Reading an antibody interface with a Bacillus DUF370 protein

The surface covered by this antibody Fv was a mostly helical face of a DUF370 domain-containing protein from an unclassified Bacillus. Hydrophobic side chains from the helices and neighbouring strands formed a patch bordered by polar and charged groups. Every structure and every effect on binding described here came from computation, with no experiment behind it.

Target sequence: MYVHVGEDVLVQSNDIIAILDKGSVHDSPIMLEFFQIRNHEIINLSKGEYKSIIITKHQVYLSPLASNTLNKRTKYGSQQISFK

Starting design: VH: EVQLQESGPSLVKPSQTLSLTCSVTGDSVTSHYWSWIRKFPGNKLEYMGYIIFYDDTLYHPSLKSRISITRDTSKNQYYLQLNSVTTEDTATYYCASLVTDVWGAGTTVTVSS VL: DIVLTQSPATLSVTPGDSVSLSCRASQSISKYLHWYQQKSHESPRLLIKYASELESGIPSRFSGSGSGTDFTLSINSVETEDFGMYFCQQFYTGLQTFGGGTKLEIK

Predicted complex (target, then binder):
């Protein structure tokens, strides 16, 4: 099953590891380090302010869609991810 | 390999805006989150804030009404702007990538009439 | 925000002495604490990561310990190049904070 994550981009729902709110980037420097290590795998689907982050097996997406909207589009609830 | 260098005025008058530039060489300004940190007379360090890729920022709450951190990818630079300075903003200002432990040499800014 | 209290403020020692510097957090920060050294007219230098992990290139006479609220930086047999300021820094939250510092000076 495919999920629309913004800008006409579809991802397979089975590839989705987590859907996070934008605020999760700022929770700790460990989250910042996670995204910096994966910097080359980040695809920004928003023109400025992103609202959510979709972590997949292959790519990290920055989406203009709220995490709540994306969760409703999947049969899988988002898992809570803590790096602390 | 990564090098950071601060530049800007060494003297700013009270109520003016302090503007500093950090020039990044050896890596892209989009590769890390980039911090501004200052050291006051008396050897106290203050973490002012950071900018991450796609212009997302976080600021120290005591500074949030006066601070702006921005970047210019075409010049490979990021910037500090601190509005409405007072003598209490006199400090040595550092740009830094804390993940990689790379710091600029620091630039001392005096706020005085 | 999270307050880091360093003690003592100044520590006067003779080269060859072994010393311990304290950093106490106002709430638990697990192991998310770094130690920095700053010599006069230099930028800070990372010594210890994650409370206890020695940074590459740092002499083995430096070590760190602790978790939660109480952290210690130890220097076994202080050398003349070790004099300067030492800061702890928490990175448990995105709003990072520094301790007030300990000055290590020659007796």
């Amino acid at each position: 099953m495919y999920v629309h994550v913004g800008e006409d981009v579809l991802v397979q729902s089975n590839d989705i590891i987590a859907i996070l709110d934008k605020g999760s980037v700022h929770d700790s420097p460990i989250m910042l380090e996670f995204f910096q290590i994966r910097n080359h795998e980040i695809i920004n689907l928003s023109k400025g302010e992103y609202k959510s982050i979709i972590i997949t097996k292959h790519q990290v997406y920055l989406s203009p869609l709220a995490s709540n909207t994306l969760n409703k589009r999947t049969k899988y609830g988002s898992q809570q991810i803590s790096f602390k | 390999e990564v090098q950071l260098q601060e530049s800007g005025p060494s003297l700013v008058k009270p109520s003016q805006t302090l503007s500093l530039t950090c020039s990044v060489t050896g890596d892209s300004v989009t590769s890390h989150y980039w911090s501004w940190i200052r050291k006051f007379p008396g050897n106290k360090l203050e973490y002012m804030g950071y900018i991450i890729f796609y212009d997302d920022t976080l600021y120290h709450p005591s500074l949030k009404s006066r601070i702006s951190i921005t970047r210019d990818t075409s010049k490979n630079q990021y910037y500090l702007q601190l509005n409405s300075v007072t003598t209490e903003d006199t400090a040595t200002y550092y740009c830094a990538s804390l993940v990689t432990d790379v710091w600029g040499a620091g630039t001392t800014v005096t706020v005085s009439s | 925000d999270i307050v880091l209290t360093q003690s003592p403020a100044t520590l006067s020692v003779t080269p060859g002495d072994s010393v311990s510097l304290s950093c106490r957090a106002s709430q638990s920060i697990s192991k998310y604490l770094h130690w920095y050294q700053q010599k006069s007219h230099e930028s800070p230098r990372l010594l210890i990561k994650y409370a206890s992990e020695l940074e590459s290139g740092i002499p083995s006479r430096f070590s760190g310990s602790g978790s939660g609220t109480d952290f210690t930086l130890s220097i076994n047999s202080v050398e003349t190049e070790d004099f300067g300021m030492y800061f702890c820094q928490q990175f448990y939250t995105g709003l990072q904070t520094f301790g007030g510092g300990t000055k290590l000076e020659i007796k």

Residues are numbered sequentially along each chain, and the binder's are marked VH or VL. At the start, VH Phe53 lay against target Phe35, Ile42 and Leu62, while VH Tyr50, Asp56 and Leu58 gathered around target His26. The VL loops covered the target from Asp27 to Glu33. Each variant was made from, and compared with, the working design, meaning the best one so far.

Variant 1. For this binder, VH Leu58→Val was predicted to hinder binding. The leucine, in CDR-H2, had rested against target His26. Valine is shorter and may have failed to reach that ring, but the variant could not be placed reliably on the target, so its contacts were unknown. Leucine stayed.

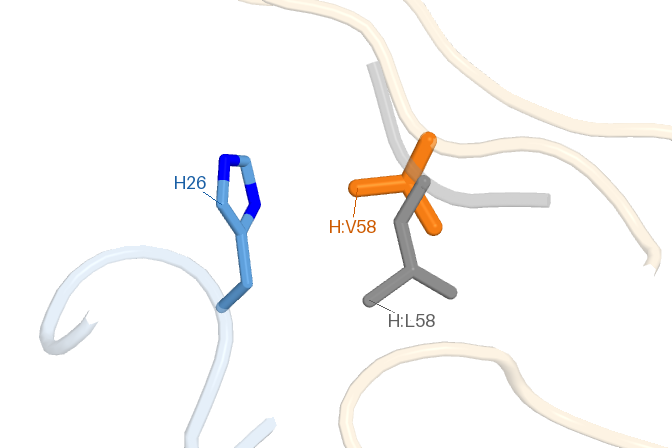
VH Leu58→Val beside target His26, with the old side chain gray, the new one orange and the target's residues blue. Dashes in these pictures mark polar contacts in a single prediction; the discussion ignores those that don't recur across predictions.

Variant 2. With VH Asp56→Ile in place, the binder was expected to hold the target more loosely. This CDR-H2 aspartate had formed a salt bridge with target Lys22 and hydrogen bonds with target His26 and Tyr50. Isoleucine can make neither kind of interaction, a likely reason for the loss, although no dependable model of the complex emerged. The swap was dropped.

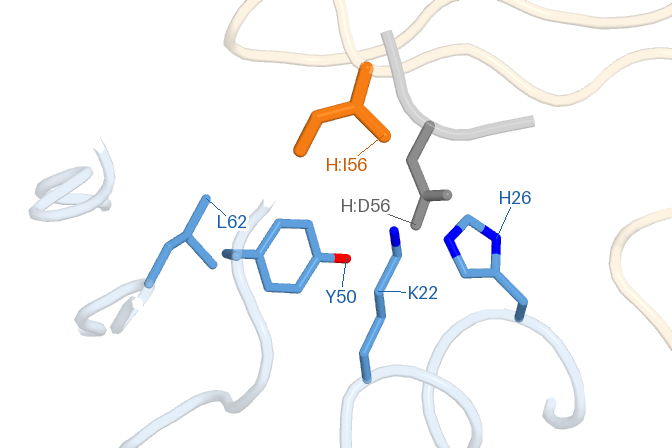
VH Asp56→Ile with target Lys22, His26, Tyr50 and Leu62.

Variant 3. Versus the working design, VL Tyr92→Met was predicted to bind about equally well. Both side chains at this CDR-L3 position only grazed target Asp27 and Ser28, so the ring apparently had little to contribute. Tyrosine was retained.

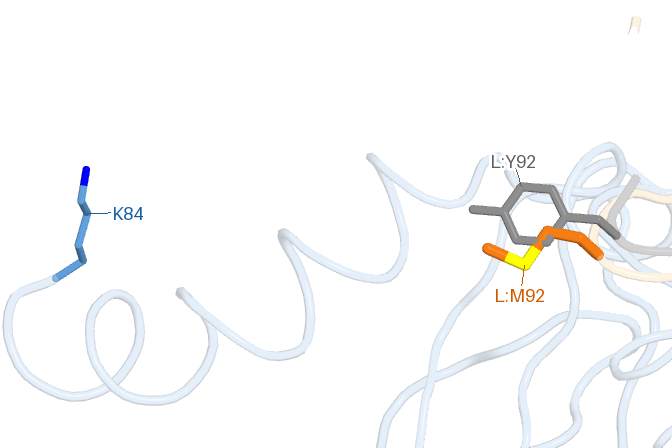
VL Tyr92→Met with target Lys84.

Variant 4. VL Tyr50→His together with VL Tyr92→Glu: essentially no change in computed binding. In CDR-L2, VL Tyr50 had hydrogen-bonded to target Glu33, whereas the shorter histidine found no lasting partner. VL Glu92 merely brushed target Asp27 and Ser28, as tyrosine had. The hydrogen bond seemed dispensable in this pairing, and neither swap was kept.

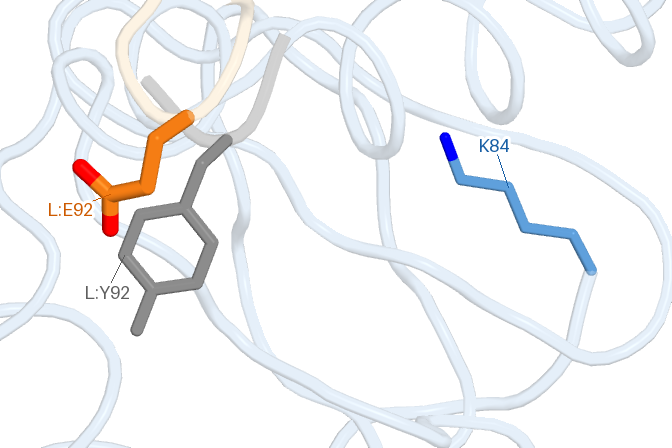
VL Tyr92→Glu with target Lys84.

Variant 5. The modelled interaction between the target and the VH Phe53→Met variant was largely unaffected. Methionine preserved this CDR-H2 position's contacts with target Phe35 and Ile42 but lost target Leu62. A flexible hydrophobic chain could apparently stand in for the ring. Phenylalanine remained.

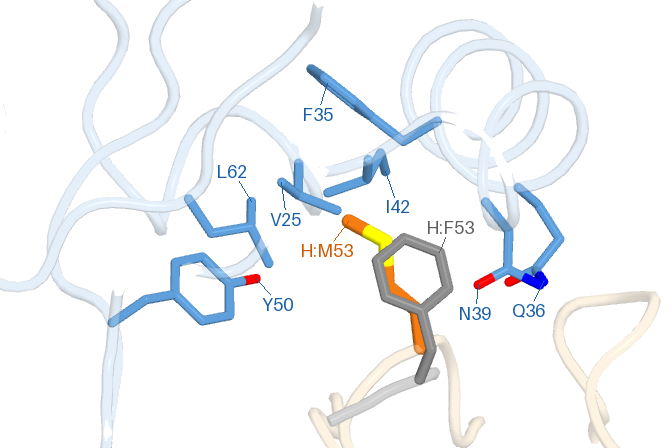
VH Phe53→Met amid target residues including Phe35, Ile42 and Leu62.

Variant 6. For this binder, combining VH Tyr50→Lys and VH Phe53→Tyr hindered predicted binding. VH Tyr50 had hydrogen-bonded to target His26 and leaned on both it and target Leu32, while VH Phe53 occupied the hydrophobic patch. Burying a charge or a hydroxyl in these places could be costly, but the variant's placement was uncertain and neither swap was tested alone. Both were discarded.

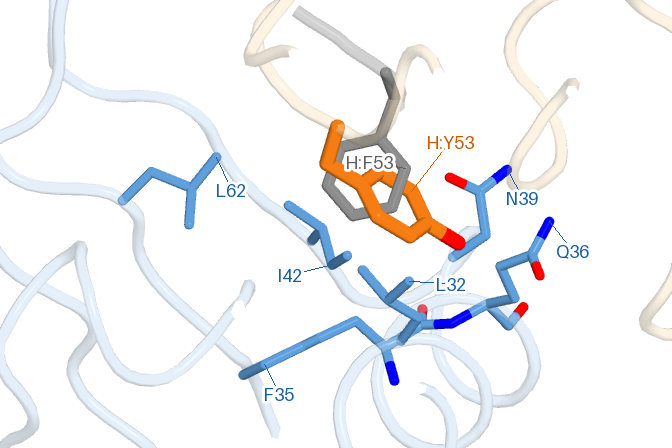
VH Phe53→Tyr, overlaid on the earlier design's pose, with target residues including Phe35, Ile42 and Leu62.

Variant 7. Once VL Tyr92→Ser was introduced, the binder was expected to bind much as before. Serine, like tyrosine, scarcely met target Asp27 and Ser28. Elsewhere, VH Phe53 picked up a contact with target Tyr50, without evident benefit. The working design stood.

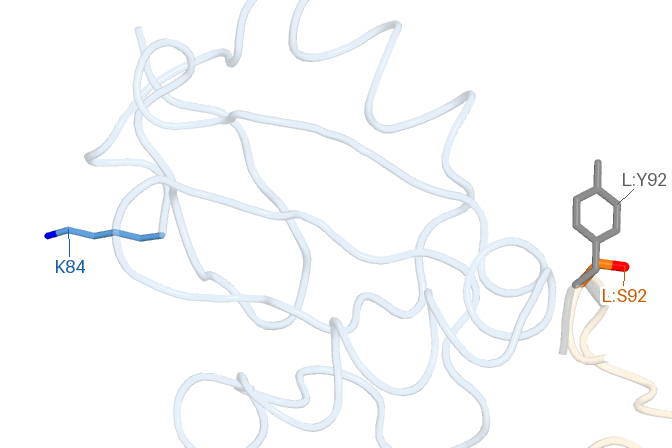
VL Tyr92→Ser with target Lys84.

Variant 8. Against the working design, VL Tyr92→Asn bound about equally well in the prediction. Asparagine skimmed target Pro29 as well as Asp27 and Ser28. VH Phe53 again reached target Tyr50, while VH Tyr54 lost touch with target Ile42. VL position 92 looked too peripheral for its chemistry to matter much, and tyrosine stayed.

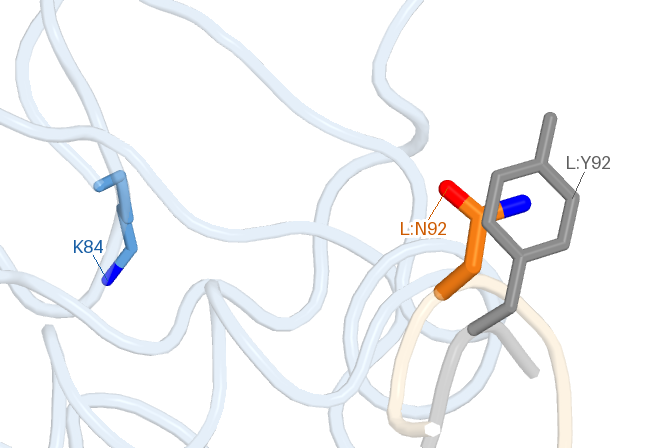
VL Tyr92→Asn with target Lys84.

Variant 9. VL Phe91→Ser: no appreciable change in predicted binding. Despite its small size, serine still met target Pro29, as the CDR-L3 ring had. Across the interface, VH His32 lost its hydrogen bond and packing with target Gln36. Neither the ring nor those contacts appeared essential, but the swap was not carried forward.

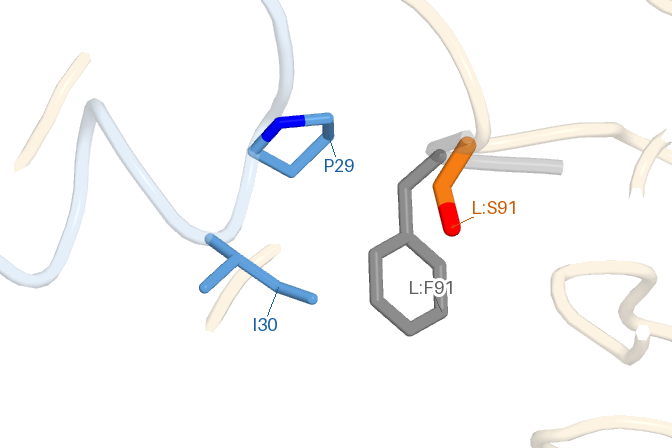
VL Phe91→Ser with target Pro29 and Ile30.

Variant 10. With VH Tyr54→Trp and VL Gly94→Ile, the computed interaction with the target suffered. VH Tyr54 had lain against target Ile42, Asn44 and Leu62, and VL Gly94 had shared a backbone-to-backbone hydrogen bond with target Asp27. Tryptophan may have crowded the strands, or isoleucine may have distorted CDR-L3. With the swaps paired and no trustworthy pose, the cause remained open. Neither was kept.

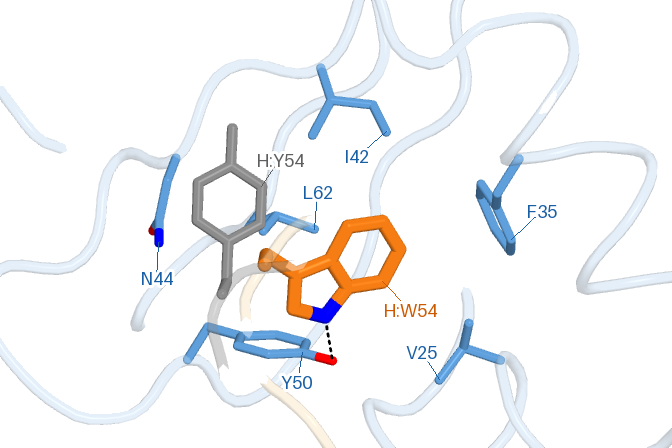
VH Tyr54→Trp with target residues including Ile42, Asn44 and Leu62.

Variant 11. For this binder, VH Tyr33→Phe was predicted to help binding. The CDR-H1 ring kept its contacts with target Leu32 and Gln36 and reached target Phe35, and a backbone hydrogen bond to target Gln36 appeared. VH Leu98 now met target Leu32, and VH Phe53 met target Tyr50. Meanwhile, VH His32 lost its hydrogen bond to target Gln36, and VH Tyr54 left target Ile42. Removing the hydroxyl plausibly let the ring settle better among hydrophobic neighbours. This became the working design.

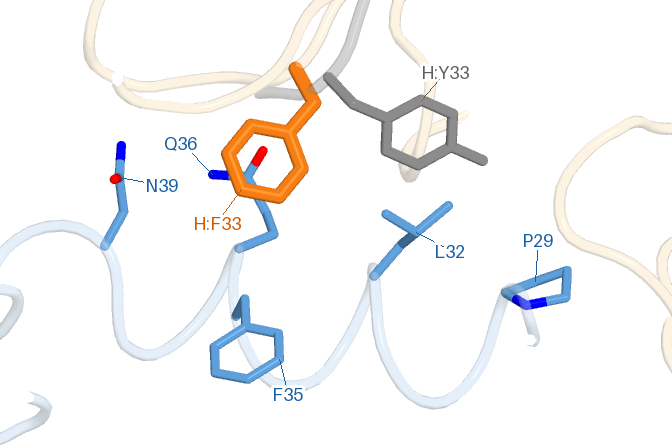
VH Tyr33→Phe with target residues including Leu32, Phe35 and Gln36.

Variant 12. Once VL Phe91→Tyr was introduced, the binder was expected to grip the target more tightly. Phenylalanine had contacted only target Pro29. Tyrosine also reached target Ile30 and Glu33, hydrogen-bonding to the latter, and VH Ser31 gained a backbone hydrogen bond to target Asn39. Since serine at VL position 91 had been neutral, a hydroxyl seemed useful when a ring held it far enough out. The swap joined the working design.

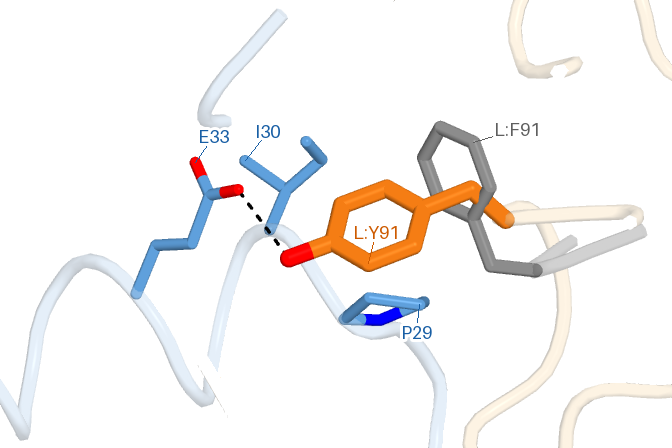
VL Phe91→Tyr with target Pro29, Ile30 and Glu33.

Variant 13. Versus the working design, VH Asp56→Asn was predicted to bind worse. Asparagine kept the hydrogen bonds to target His26 and Tyr50 but no longer packed against the histidine. Losing negative charge near target Lys22 may also have mattered, although the working design's model lacked that salt bridge at this stage. Aspartate stayed.

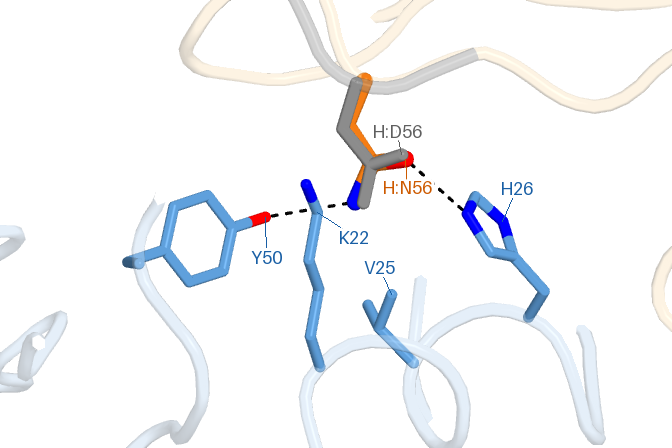
VH Asp56→Asn with target Lys22, Val25, His26 and Tyr50.

Variant 14. VH Tyr54→Ala together with VH Leu58→Tyr: a far better predicted binder. VH position 54 traded contacts with target Asn44 and Leu62 for target Tyr50, while VH Tyr58 took over the leucine's place against target His26. VH Phe53 additionally reached target Ile53, and VH Asp56 pressed against target Tyr50. Alanine may have let CDR-H2 seat more closely, and the new ring may have suited the histidine, but their contributions could not be separated. Both were carried forward.

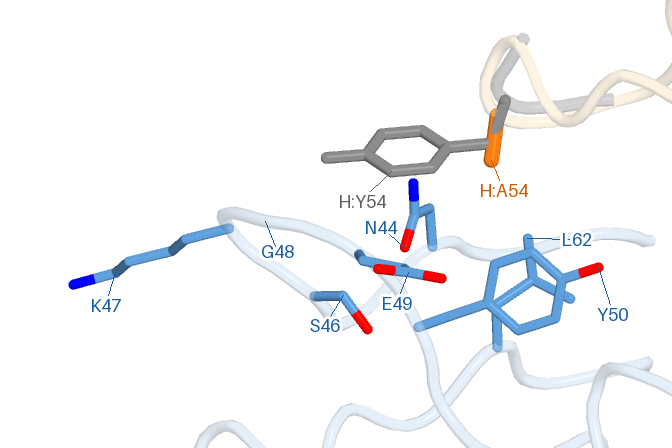
VH Tyr54→Ala with target residues including Asn44, Tyr50 and Leu62.

Variant 15. The modelled interaction between the target and the VH His32→Gln variant was about the same. The CDR-H1 histidine had made only glancing contact with target Gln36 and Asn39, whereas glutamine rested against target Gln36. That closer contact brought no clear gain, and histidine remained.

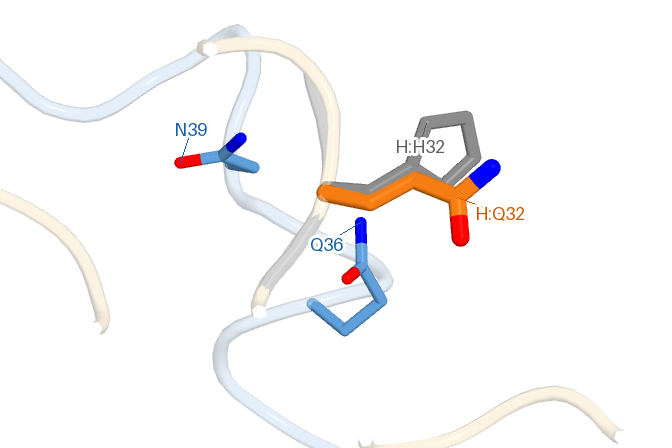
VH His32→Gln with target Gln36 and Asn39.

The best design overall was variant 14, carrying VH Tyr33→Phe, Tyr54→Ala and Leu58→Tyr with VL Phe91→Tyr. Its interface was modelled with confidence, and its predicted binding was far better than the starting design's.

Final design: VH: EVQLQESGPSLVKPSQTLSLTCSVTGDSVTSHFWSWIRKFPGNKLEYMGYIIFADDTYYHPSLKSRISITRDTSKNQYYLQLNSVTTEDTATYYCASLVTDVWGAGTTVTVSS VL: DIVLTQSPATLSVTPGDSVSLSCRASQSISKYLHWYQQKSHESPRLLIKYASELESGIPSRFSGSGSGTDFTLSINSVETEDFGMYFCQQYYTGLQTFGGGTKLEIK

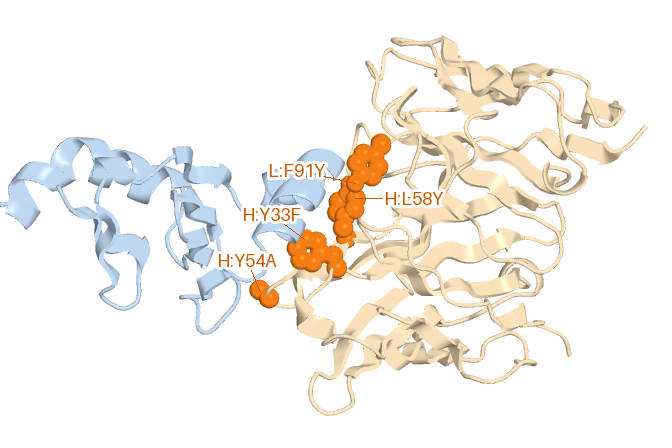
The whole final complex, with the target pale blue, the binder pale orange and the side chains that differ from the start as orange spheres.

The predictions favored a binder anchored by CDR-H2. VH position 53 suited a hydrophobic side chain, with phenylalanine ultimately touching target Val25, Phe35, Ile42, Tyr50, Ile53 and Leu62. Around target His26, they favored VH Tyr50, a negatively charged VH Asp56 within reach of target Lys22, and an aromatic VH Tyr58 paired with a small VH Ala54.

Hydroxyl preferences depended on the surroundings. Phenylalanine was favored at VH position 33, beside target Phe35 and Gln36. Tyrosine was favored at VL position 91, over target Pro29 and Ile30, although its hydrogen bond to target Glu33 was absent from the final model. VL position 92 and VH position 32 tolerated the swaps tried without rewarding them. The predictions argued against removing the charge at VH position 56 or shortening VH position 58 to valine. They also disfavored, as pairs, VH Lys50 with VH Tyr53 and VH Trp54 with VL Ile94.